# Mutations in a minibinder against an Agromyces DUF3806 protein

The target is a DUF3806 domain-containing protein from Agromyces.

Target sequence: MALFSRRSARTDAASPPPRLSELTDVEQEWIDSLIAIVADTGTDIGDVGQIRDLYEKSVTQWHRVNPPERVDPHPMINAIGSALGEHLVLRTQLRWMIADDGHRTELALHEPRSKMLLYPTDLVAERWIAHDGGEFIPATVHRVVAALPVTSGRRRA

Starting binder sequence: SRKEYEQAQLELAREFLKKKAKEIAAGEEFKELFKEYEAKLNAATGFREFRQIMPDLEEEVKERQ

In silico complex, binder last:
């Protein structure tokens, strides 16, 4: 898990966990618009390797450009983070939620049995700023999938 | 920085919601209503406020139809 997610819990004594609420229809449309940006690149978000490849191409191109000539990276960071998040929603019981920690509100993924809470856009932003390669994307998916409760009888062996 | 990233996330969402508000309040009869709600969206500081503003706009448009 990214340290960025743990930092969202704050170090304040007695800080409560974030309040979670389901998305409104407009908030779902916002996520859908971000996913569409990824789809427009030809990326299949069902394939974690394609999400990784998009990230690596994008972050590498952005960092190679001289700083005064760089475009704003945040639309692409947001889009890739939303694609990673949606990939996890498609493969697991994680759901998109709004997390409100008293200081700000932000999109998150939550699974109620395990109480897992992730911020996929924050994770991508952290790695992008650090100019990390894209292997964190499949690695995160593997760790999350391994950590979630098994919900199918086919896994009883 | 984290603050720059957080502000950029907010601004991307705000611009999306302004476009959505224009779609909801598209007719000439809604021009002043859209301006009112555009101002509310510009003043909002996060999803806590956004999620109050948008349903209110939808209801006002519905009431006038």
């Amino acid at each position: 898990m990214a340290l960025f997610s743990r930092r969202s819990a704050r170090t304040d004594a007695a800080s409560p966990p974030p309040r979670l609420s389901e998305l409104t229809d407009v908030e779902q449309e916002w996520i859908d618009s971000l996913i569409a940006i990824v789809a427009d690149t030809g990326t299949d978000i069902g394939d974690v390797g394609q999400i990784r490849d998009l990230y690596e191409k994008s972050v590498t191109q952005w960092h190679r450009v001289n700083p005064p000539e760089r475009v704003d990276p945040h639309p692409m960071i947001n889009a890739i983070g939303s694609a990673l998040g949606e990939h996890l929603v498609l493969r697991t019981q994680l759901r998109w939620m709004i997390a409100d920690d008293g200081h700000r509100t932000e999109l998150a993924l939550h699974e109620p049995r395990s109480k897992m809470l992730l911020y996929p856009t924050d994770l991508v932003a952290e790695r992008w700023i650090a100019h990390d390669g894209g292997e964190f994307i499949p690695a995160t998916v593997h760790r999350v999938v391994a950590a979630l409760p098994v919900t199918s009888g086919r896994r009883r062996a | 920085s984290r603050k720059e990233y957080e502000q950029a996330q907010l601004e991307l969402a705000r611009e999306f919601l302004k476009k959505k508000a224009k779609e909801i309040a598209a007719g000439e009869e809604f021009k002043e209503l859209f301006k009112e709600y555009e101002a509310k969206l510009n003043a909002a500081t996060g999803f806590r406020e956004f999620r109050q503003i948008m349903p209110d706009l939808e209801e006002e448009v519905k009431e006038r139809q």

All structures and binding effects described here are computed predictions, not measurements.

## 1. Mutant R51I

Arg51, in the binder's third helix, forms a salt bridge with target Glu27, hydrogen-bonds to Ser21 and the backbone of Glu22, and lies against Thr24 and Ile98. Now, when it comes to R51I, predicted binding to the target gets much worse.

The mutant cannot be placed reliably on the target. Isoleucine is short and nonpolar, so the likely cause is the loss of arginine's polar network. The starting design remains the parent sequence, the best so far and the basis for the next mutant.

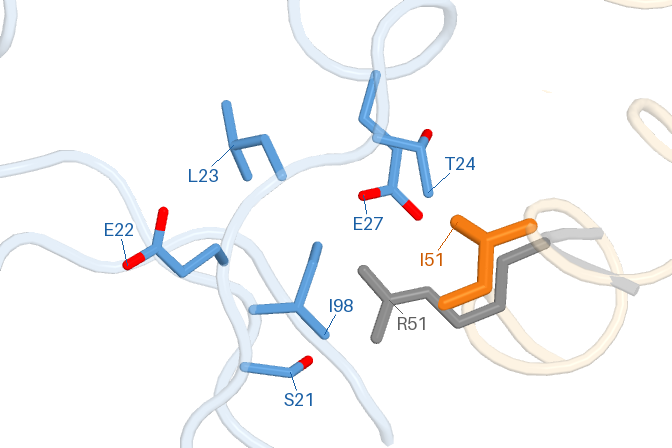
R51I laid onto the parent's pose, with the old side chain in gray, the new one in orange, and target residues including Ser21, Glu22, Glu27 and Ile98 in blue. The close-ups each come from a single predicted structure, whose polar contacts are dashed; the text goes by what most predictions agree on, which may be fewer bonds.

## 2. Mutant Y5S/L12K

Both mutations fall in the binder's first helix. Tyr5 hydrogen-bonds to target Asp122 and rests against His74, Thr121 and Ala125, while binder Leu12 meets target Trp30, His74, Pro75 and Asn78. Binding to the target, given Y5S/L12K, is predicted to drop steeply.

No dependable complex emerges. Serine removes a broad ring and lysine puts a charge in a largely nonpolar contact, and either could be responsible. Neither is kept.

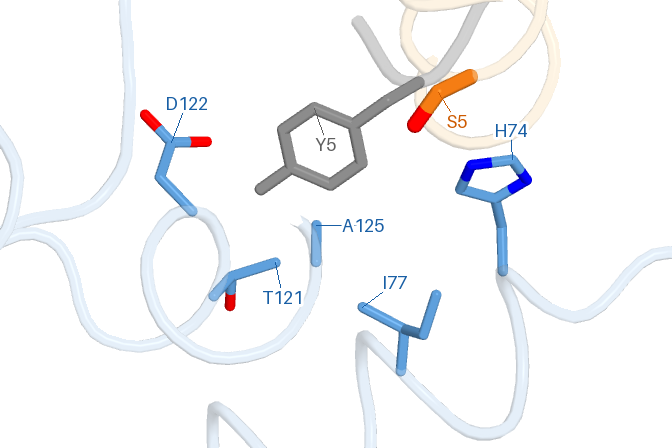
Y5S, shown with target His74, Thr121, Asp122 and Ala125.

## 3. Mutant R51N

Binder Arg51, the salt-bridge partner of target Glu27 and a hydrogen-bond donor to Ser21 and Glu22, now becomes asparagine. For the binder in complex with the target, R51N is computed to be a strongly affinity-reducing change.

The binder's placement is uncertain. Asparagine can form hydrogen bonds, so polarity alone seems insufficient without arginine's reach and positive charge. Arg51 stays.

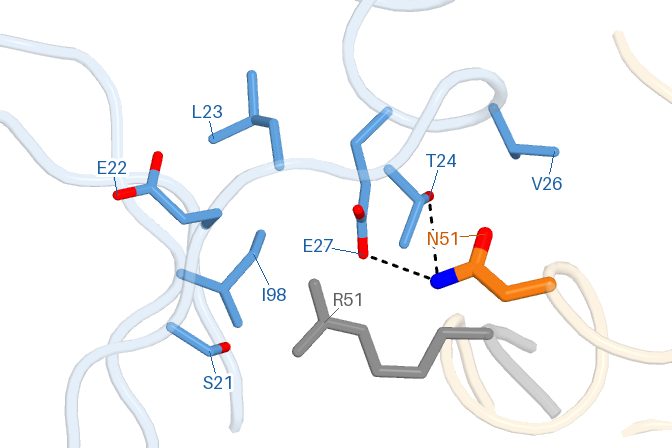
R51N, shown with target Ser21, Glu22, Thr24, Glu27 and Ile98.

## 4. Mutant F16L

Phe16, in the binder's first helix, lays its ring against Glu29, Trp30 and Ser33 on a target helix. When it comes to F16L, modelled binding gets far worse.

There is no trustworthy structure from which to read the new contacts. Leucine is still hydrophobic, which suggests that the site needs the size or flat face of an aromatic ring beside target Trp30. The parent sequence is unchanged.

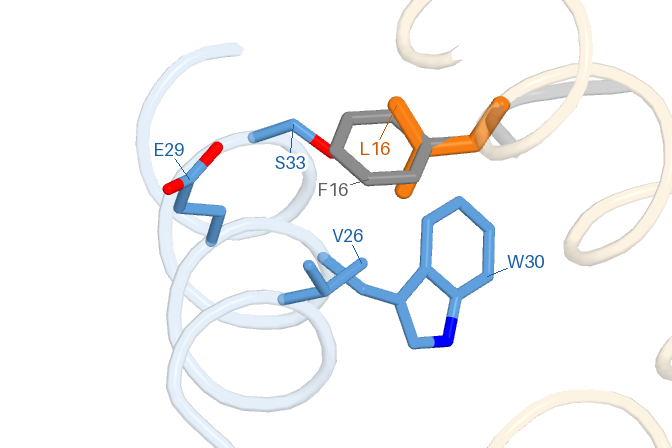
F16L superimposed on the parent's pose, with target Val26, Glu29, Trp30 and Ser33.

## 5. Mutant F47Y

Phe47, in the binder's third helix, touches target Glu27, Trp30, Ile98 and Thr105, and its backbone hydrogen-bonds to Thr105. Predicted binding of this binder to the target, given F47Y, rises sharply.

Tyr47 stays against Glu27 and Thr105 and gains a hydrogen bond to Glu27. Several contacts fade, including those of binder Leu12 and Ala13 with target Trp30 and of binder Tyr5 with target Thr121. A hydroxyl is a good donor to a carboxylate, and that pairing plausibly outweighs the losses. F47Y enters the parent sequence.

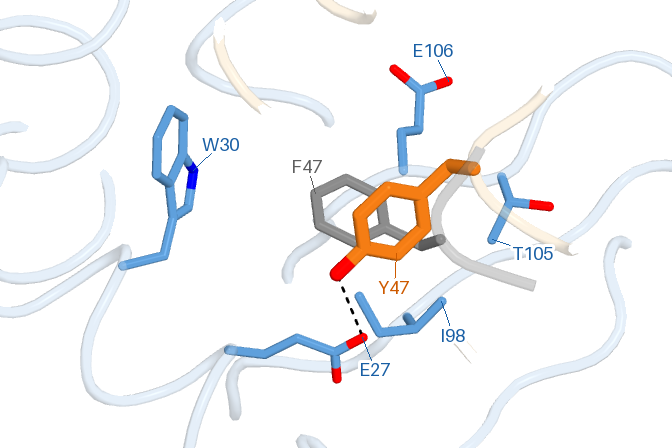
F47Y, shown with target Glu27, Trp30, Ile98 and Thr105.

## 6. Mutant A8L

Ala8, in the binder's first helix, sets its methyl group against target His74. In the modelled complex, A8L is a strongly affinity-reducing change.

The mutant finds no convincing position on the target. Leucine probably needs more room than this spot offers and would push the helix away. Ala8 is retained.

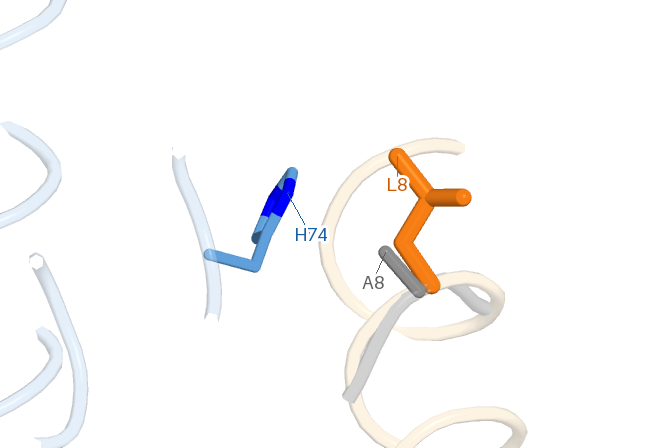
A8L, shown with target His74.

## 7. Mutant E6N/R51F

Glu6, in the binder's first helix, lies against target Arg104. Binder Arg51 still engages target Ser21, Glu22, Glu27 and Ile98. Now, when it comes to E6N/R51F, binding is predicted to get much worse.

No reliable arrangement is found. Phenylalanine cannot supply arginine's polar bonds, in keeping with the earlier mutations at position 51, but losing the charge of Glu6 may also contribute. Both mutations are discarded.

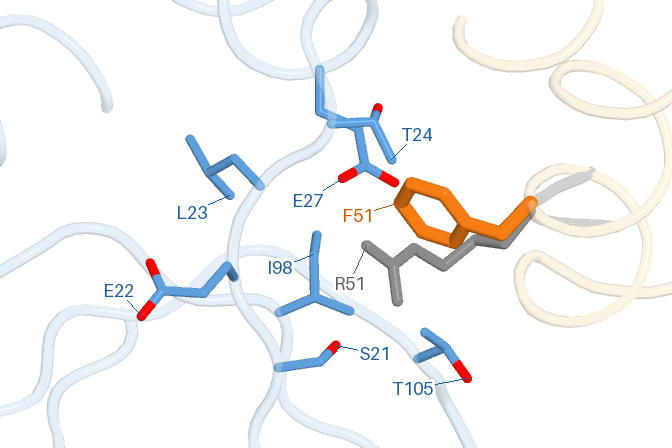
R51F laid onto the parent's pose, with target Ser21, Glu22, Glu27 and Ile98.

## 8. Mutant L12V

In the parent sequence, Leu12 reaches from the first helix to target His74 and Pro75. Binding to the target, given L12V, is expected to drop.

Val12 touches target Trp30 instead. Elsewhere, binder Gln9 comes against target His74 and binder Arg51 against target Glu27. The shorter valine seems unable to fill the space by His74 and Pro75, and its branching near the backbone also suits helices less well. Leu12 stays.

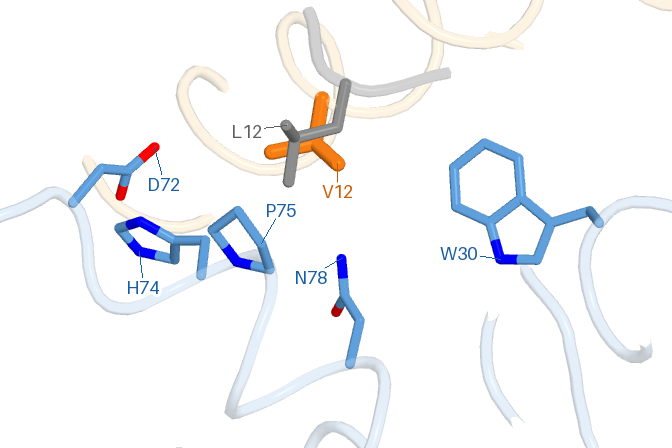
L12V, shown with target Trp30, His74, Pro75 and Asn78.

## 9. Mutant Y5F

Binder Tyr5 sits against target His74, Asp122 and Ala125 and hydrogen-bonds to Asp122. Phenylalanine removes only its hydroxyl. For the binder in complex with the target, Y5F is predicted to reduce affinity greatly.

Phe5 keeps those neighbors and adds target Thr121, and binder Arg51 gains contact with target Glu27, but the hydrogen bond to Asp122 is gone. Because the ring remains in place, that bond is the likeliest explanation. Tyr5 is kept.

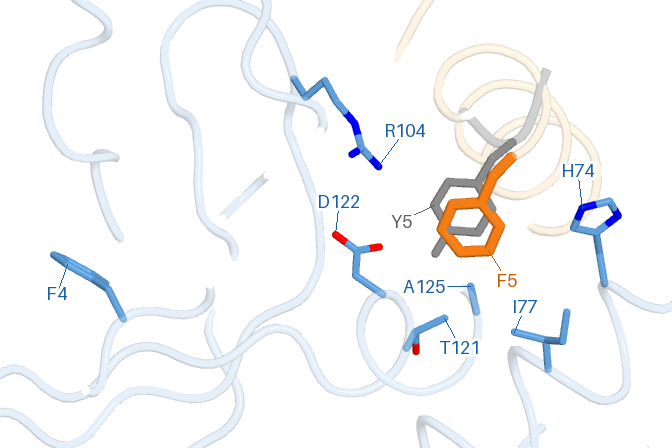
Y5F, shown with target His74, Thr121, Asp122 and Ala125.

## 10. Mutant E6Q

Binder Glu6, which rests against target Arg104, becomes an amide of nearly the same shape. When it comes to E6Q, computed binding gets far worse.

Gln6 still touches Arg104, so the contacts alone do not explain the result. Charge may, since glutamate attracts arginine and the two form a salt bridge in the starting design. The mutation is dropped.

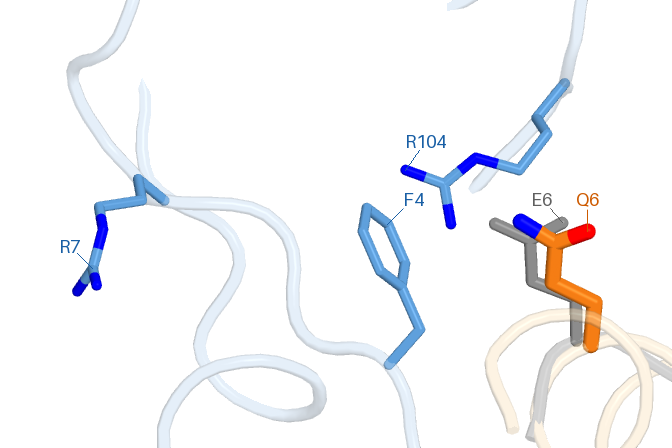
E6Q, shown with target Phe4, Arg7 and Arg104.

## 11. Mutant A13F

Ala13, in the binder's first helix, only grazes target Trp30. Modelled binding of this binder to the target, given A13F, drops.

Binder Phe13 and Leu12 now both meet Trp30, while binder Leu17 and Tyr47 reach target Val26 and Ile98, respectively. However, Tyr47 loses its hydrogen bond to target Glu27. The bulky ring may shift the interface enough to trade a valuable polar bond for less useful packing. Ala13 remains.

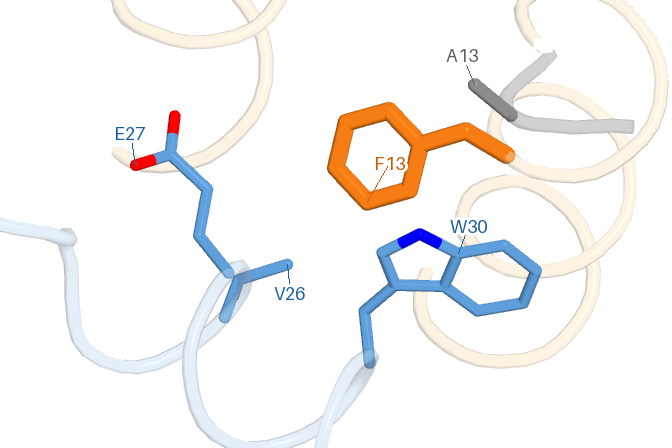
A13F, shown with target Val26, Glu27 and Trp30.

## 12. Mutant R2F/Y5L

Arg2, at the start of the binder's first helix, has no consistent target partner in this parent. Binder Tyr5 contacts target His74 and Ala125 and bonds to Asp122. The R2F/Y5L variant is predicted to be a strongly affinity-reducing change.

The complex is too uncertain to interpret. Leucine lacks tyrosine's ring and hydroxyl, which could be enough in view of Y5F, though the effect of R2F is not isolated. Neither is carried forward.

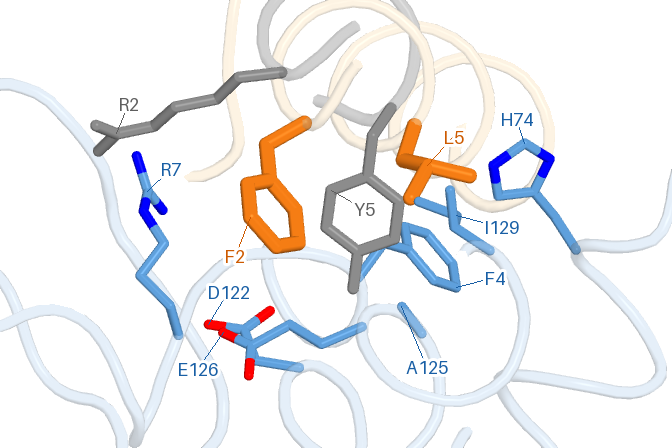
R2F/Y5L, shown with target Phe4, Arg7, His74, Asp122 and Ala125.

## 13. Mutant L17M/F50I

Leu17, in the binder's first helix, just brushes target Val26, and Phe50, in its third helix, makes no lasting target contact. Now, when it comes to L17M/F50I, predicted binding gets better.

Met17 settles against Val26, as does binder Met54, while Ile50 stays off the target. Flexible methionine may fit around the valine more closely, or Ile50 may adjust how the binder's helices sit together, and this mutant cannot separate the two. Both mutations join the parent sequence.

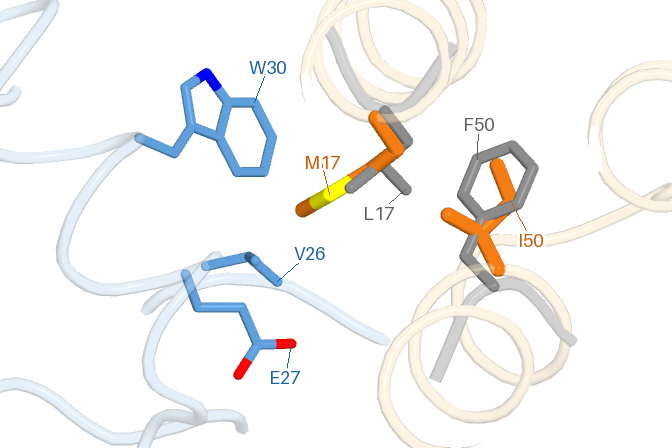
L17M/F50I, shown with target Val26, Glu27 and Trp30.

## 14. Mutant E6L/F16L

In the new parent, binder Glu6 touches target Arg104 and hydrogen-bonds to His103, and binder Phe16 covers target Glu29 and Trp30. Binding to the target, given E6L/F16L, is computed to fall steeply.

No credible bound structure results. Removing the charge at position 6 and the ring at position 16 are each costly in earlier predictions, so both probably contribute here. The parent sequence stands.

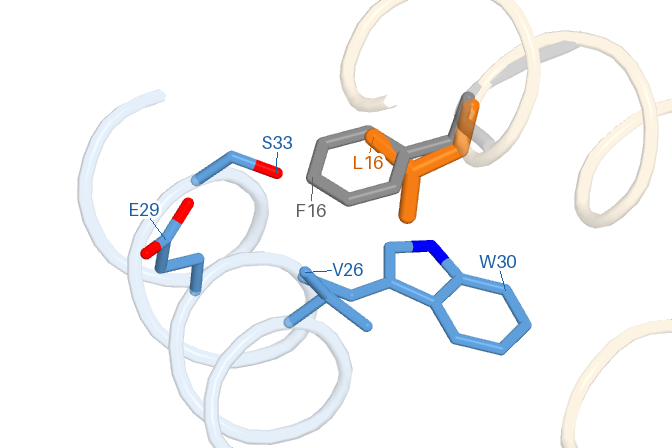
F16L superimposed on the parent's pose, with target Val26, Glu29, Trp30 and Ser33.

## 15. Mutant R2Q

Binder Arg2 now forms a salt bridge with target Asp122 but also lies near the positive charge of target Arg104. For the binder in complex with the target, R2Q is predicted to be roughly affinity-neutral.

Gln2 makes only glancing contact with Arg104. An attraction and a repulsion disappear together and may about cancel. The parent sequence keeps Arg2.

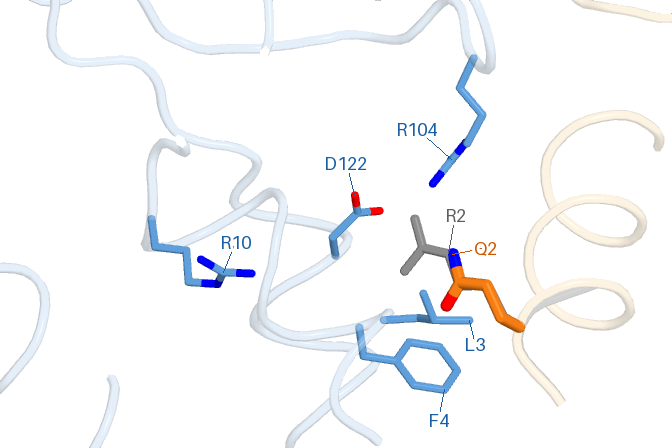
R2Q, shown with target Phe4, Arg10, Arg104 and Asp122.

## 16. Mutant E38K

Glu38 sits in the binder's second helix, with no stable contact to the target. When it comes to E38K, predicted binding stays about where it was.

Lys38 finds no partner either, so the charge reversal is probably too far from the interface to matter. It is not adopted.

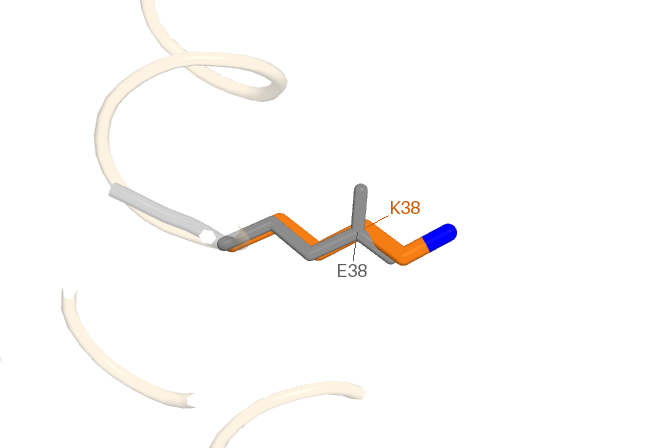
E38K, with no target residue near enough to be drawn.

## 17. Mutant Y5F/Y47H

Binder Tyr5 hydrogen-bonds to target Asp122, and binder Tyr47 bonds to target Glu27 while leaning on Thr105. Expected binding to the target, given Y5F/Y47H, drops sharply.

Phe5 lies against target His74, Thr121 and Ala125, and binder His47 retains only Thr105. Both hydrogen bonds are lost, which probably accounts for the result. Y5F is very damaging alone, so the share due to Y47H is unknown. Both tyrosines stay.

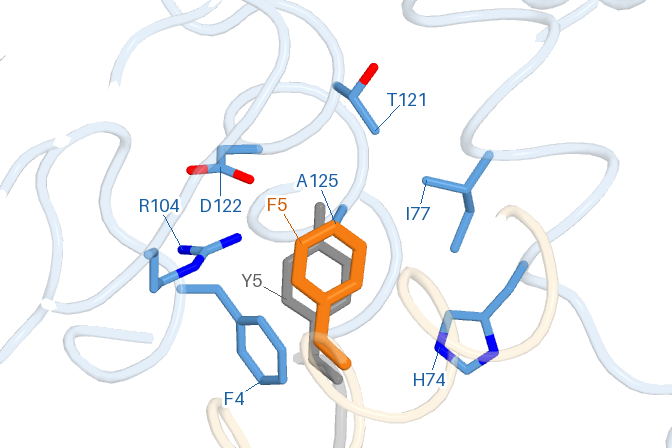
Y5F, shown with target His74, Thr121, Asp122 and Ala125.

## 18. Mutant Q9K

Gln9, in the binder's first helix, hydrogen-bonds to target Asn78. In the modelled complex, Q9K is an affinity-reducing change.

Lys9 forms salt bridges with target Glu106 and Asp122, and binder Tyr5 gains a bond to the Asp122 backbone. The Asn78 bond is lost, however, and binder Met54 leaves target Val26. The new ion pairs may not repay those losses and the cost of stripping water from charged groups. Gln9 is retained.

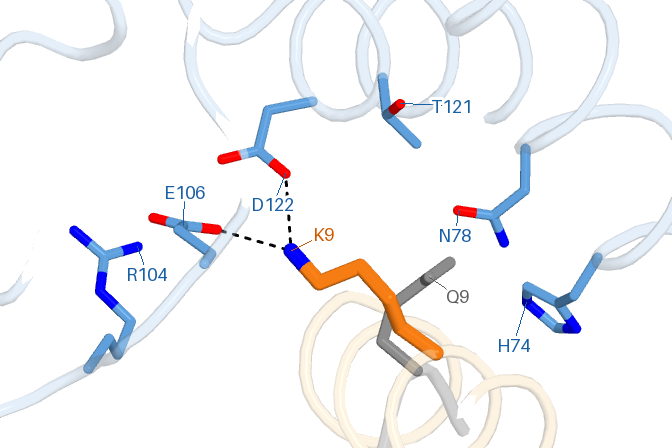
Q9K, shown with target Asn78, Arg104, Glu106 and Asp122.

## 19. Mutant P55I

Pro55, in the binder's third helix, is only in faint contact with target Thr24. Now, when it comes to P55I, binding to the target is predicted to get better.

Ile55 rests against Thr24. The larger nonpolar side chain probably fits this loop residue better, and replacing proline, which lacks a backbone NH, may also steady the helix. P55I is kept.

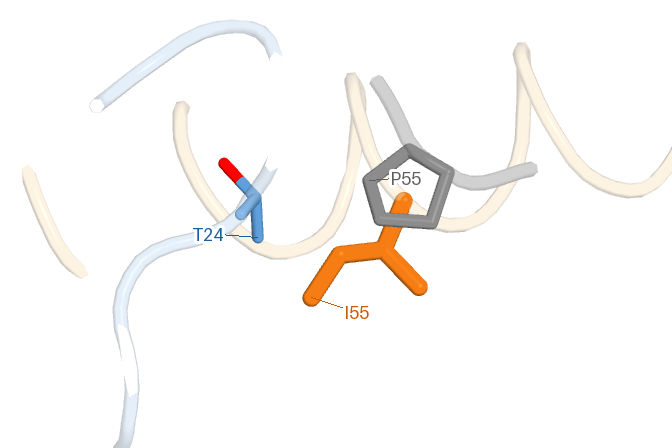
P55I, shown with target Thr24.

## What this target wants from a binder

The best design overall carries L17M/F47Y/F50I/P55I and is predicted to bind far better than the starting design, with a confidently modelled interface.

Final binder sequence: SRKEYEQAQLELAREFMKKKAKEIAAGEEFKELFKEYEAKLNAATGYREIRQIMIDLEEEVKERQ

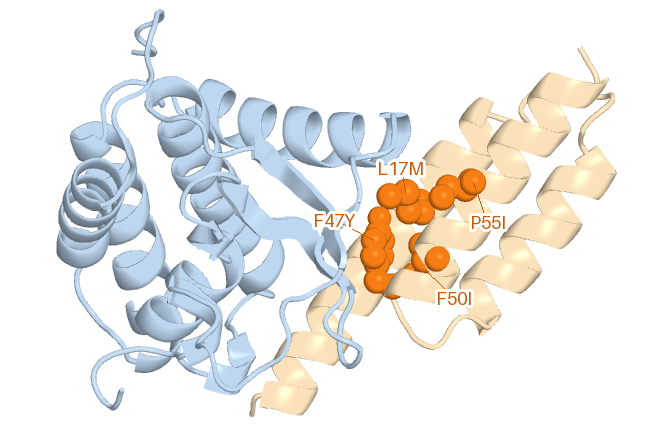
The whole final complex, with the target in pale blue, the binder in pale orange and the side chains that differ from the start as orange spheres.

The predictions favor an interface carried by the binder's first and third helices and anchored by specific polar groups. Tyrosines at positions 5 and 47 offer hydroxyls to target Asp122 and Glu27, and phenylalanine is far poorer at both. Position 51 favors arginine, long and charged enough to reach target Glu27 and the Glu22 backbone. Position 6 favors glutamate beside target Arg104, and position 9 favors glutamine, facing target Asn78, over lysine.

Around these anchors, the predictions favor nonpolar side chains sized to their sites. Binder Ala8 and Leu12 fit against target His74, binder Phe16 against target Trp30, and binder Ile55 against target Thr24. Binder Met17 and Met54 cover target Val26, although the benefit of Met17 is seen only together with Ile50. Binder Lys20 and Arg48 form salt bridges with target Glu29 and Asp100, but their importance is untested.

The changes to avoid, by these predictions, are removing an anchor's hydroxyl or charge, shrinking binder positions 12 or 16, and adding bulk at 8 or 13. Glutamine at 2 and lysine at 38 make little difference. Extra contacts do not appear to compensate when an existing hydrogen bond from Tyr5, Gln9 or Tyr47 of the binder is lost.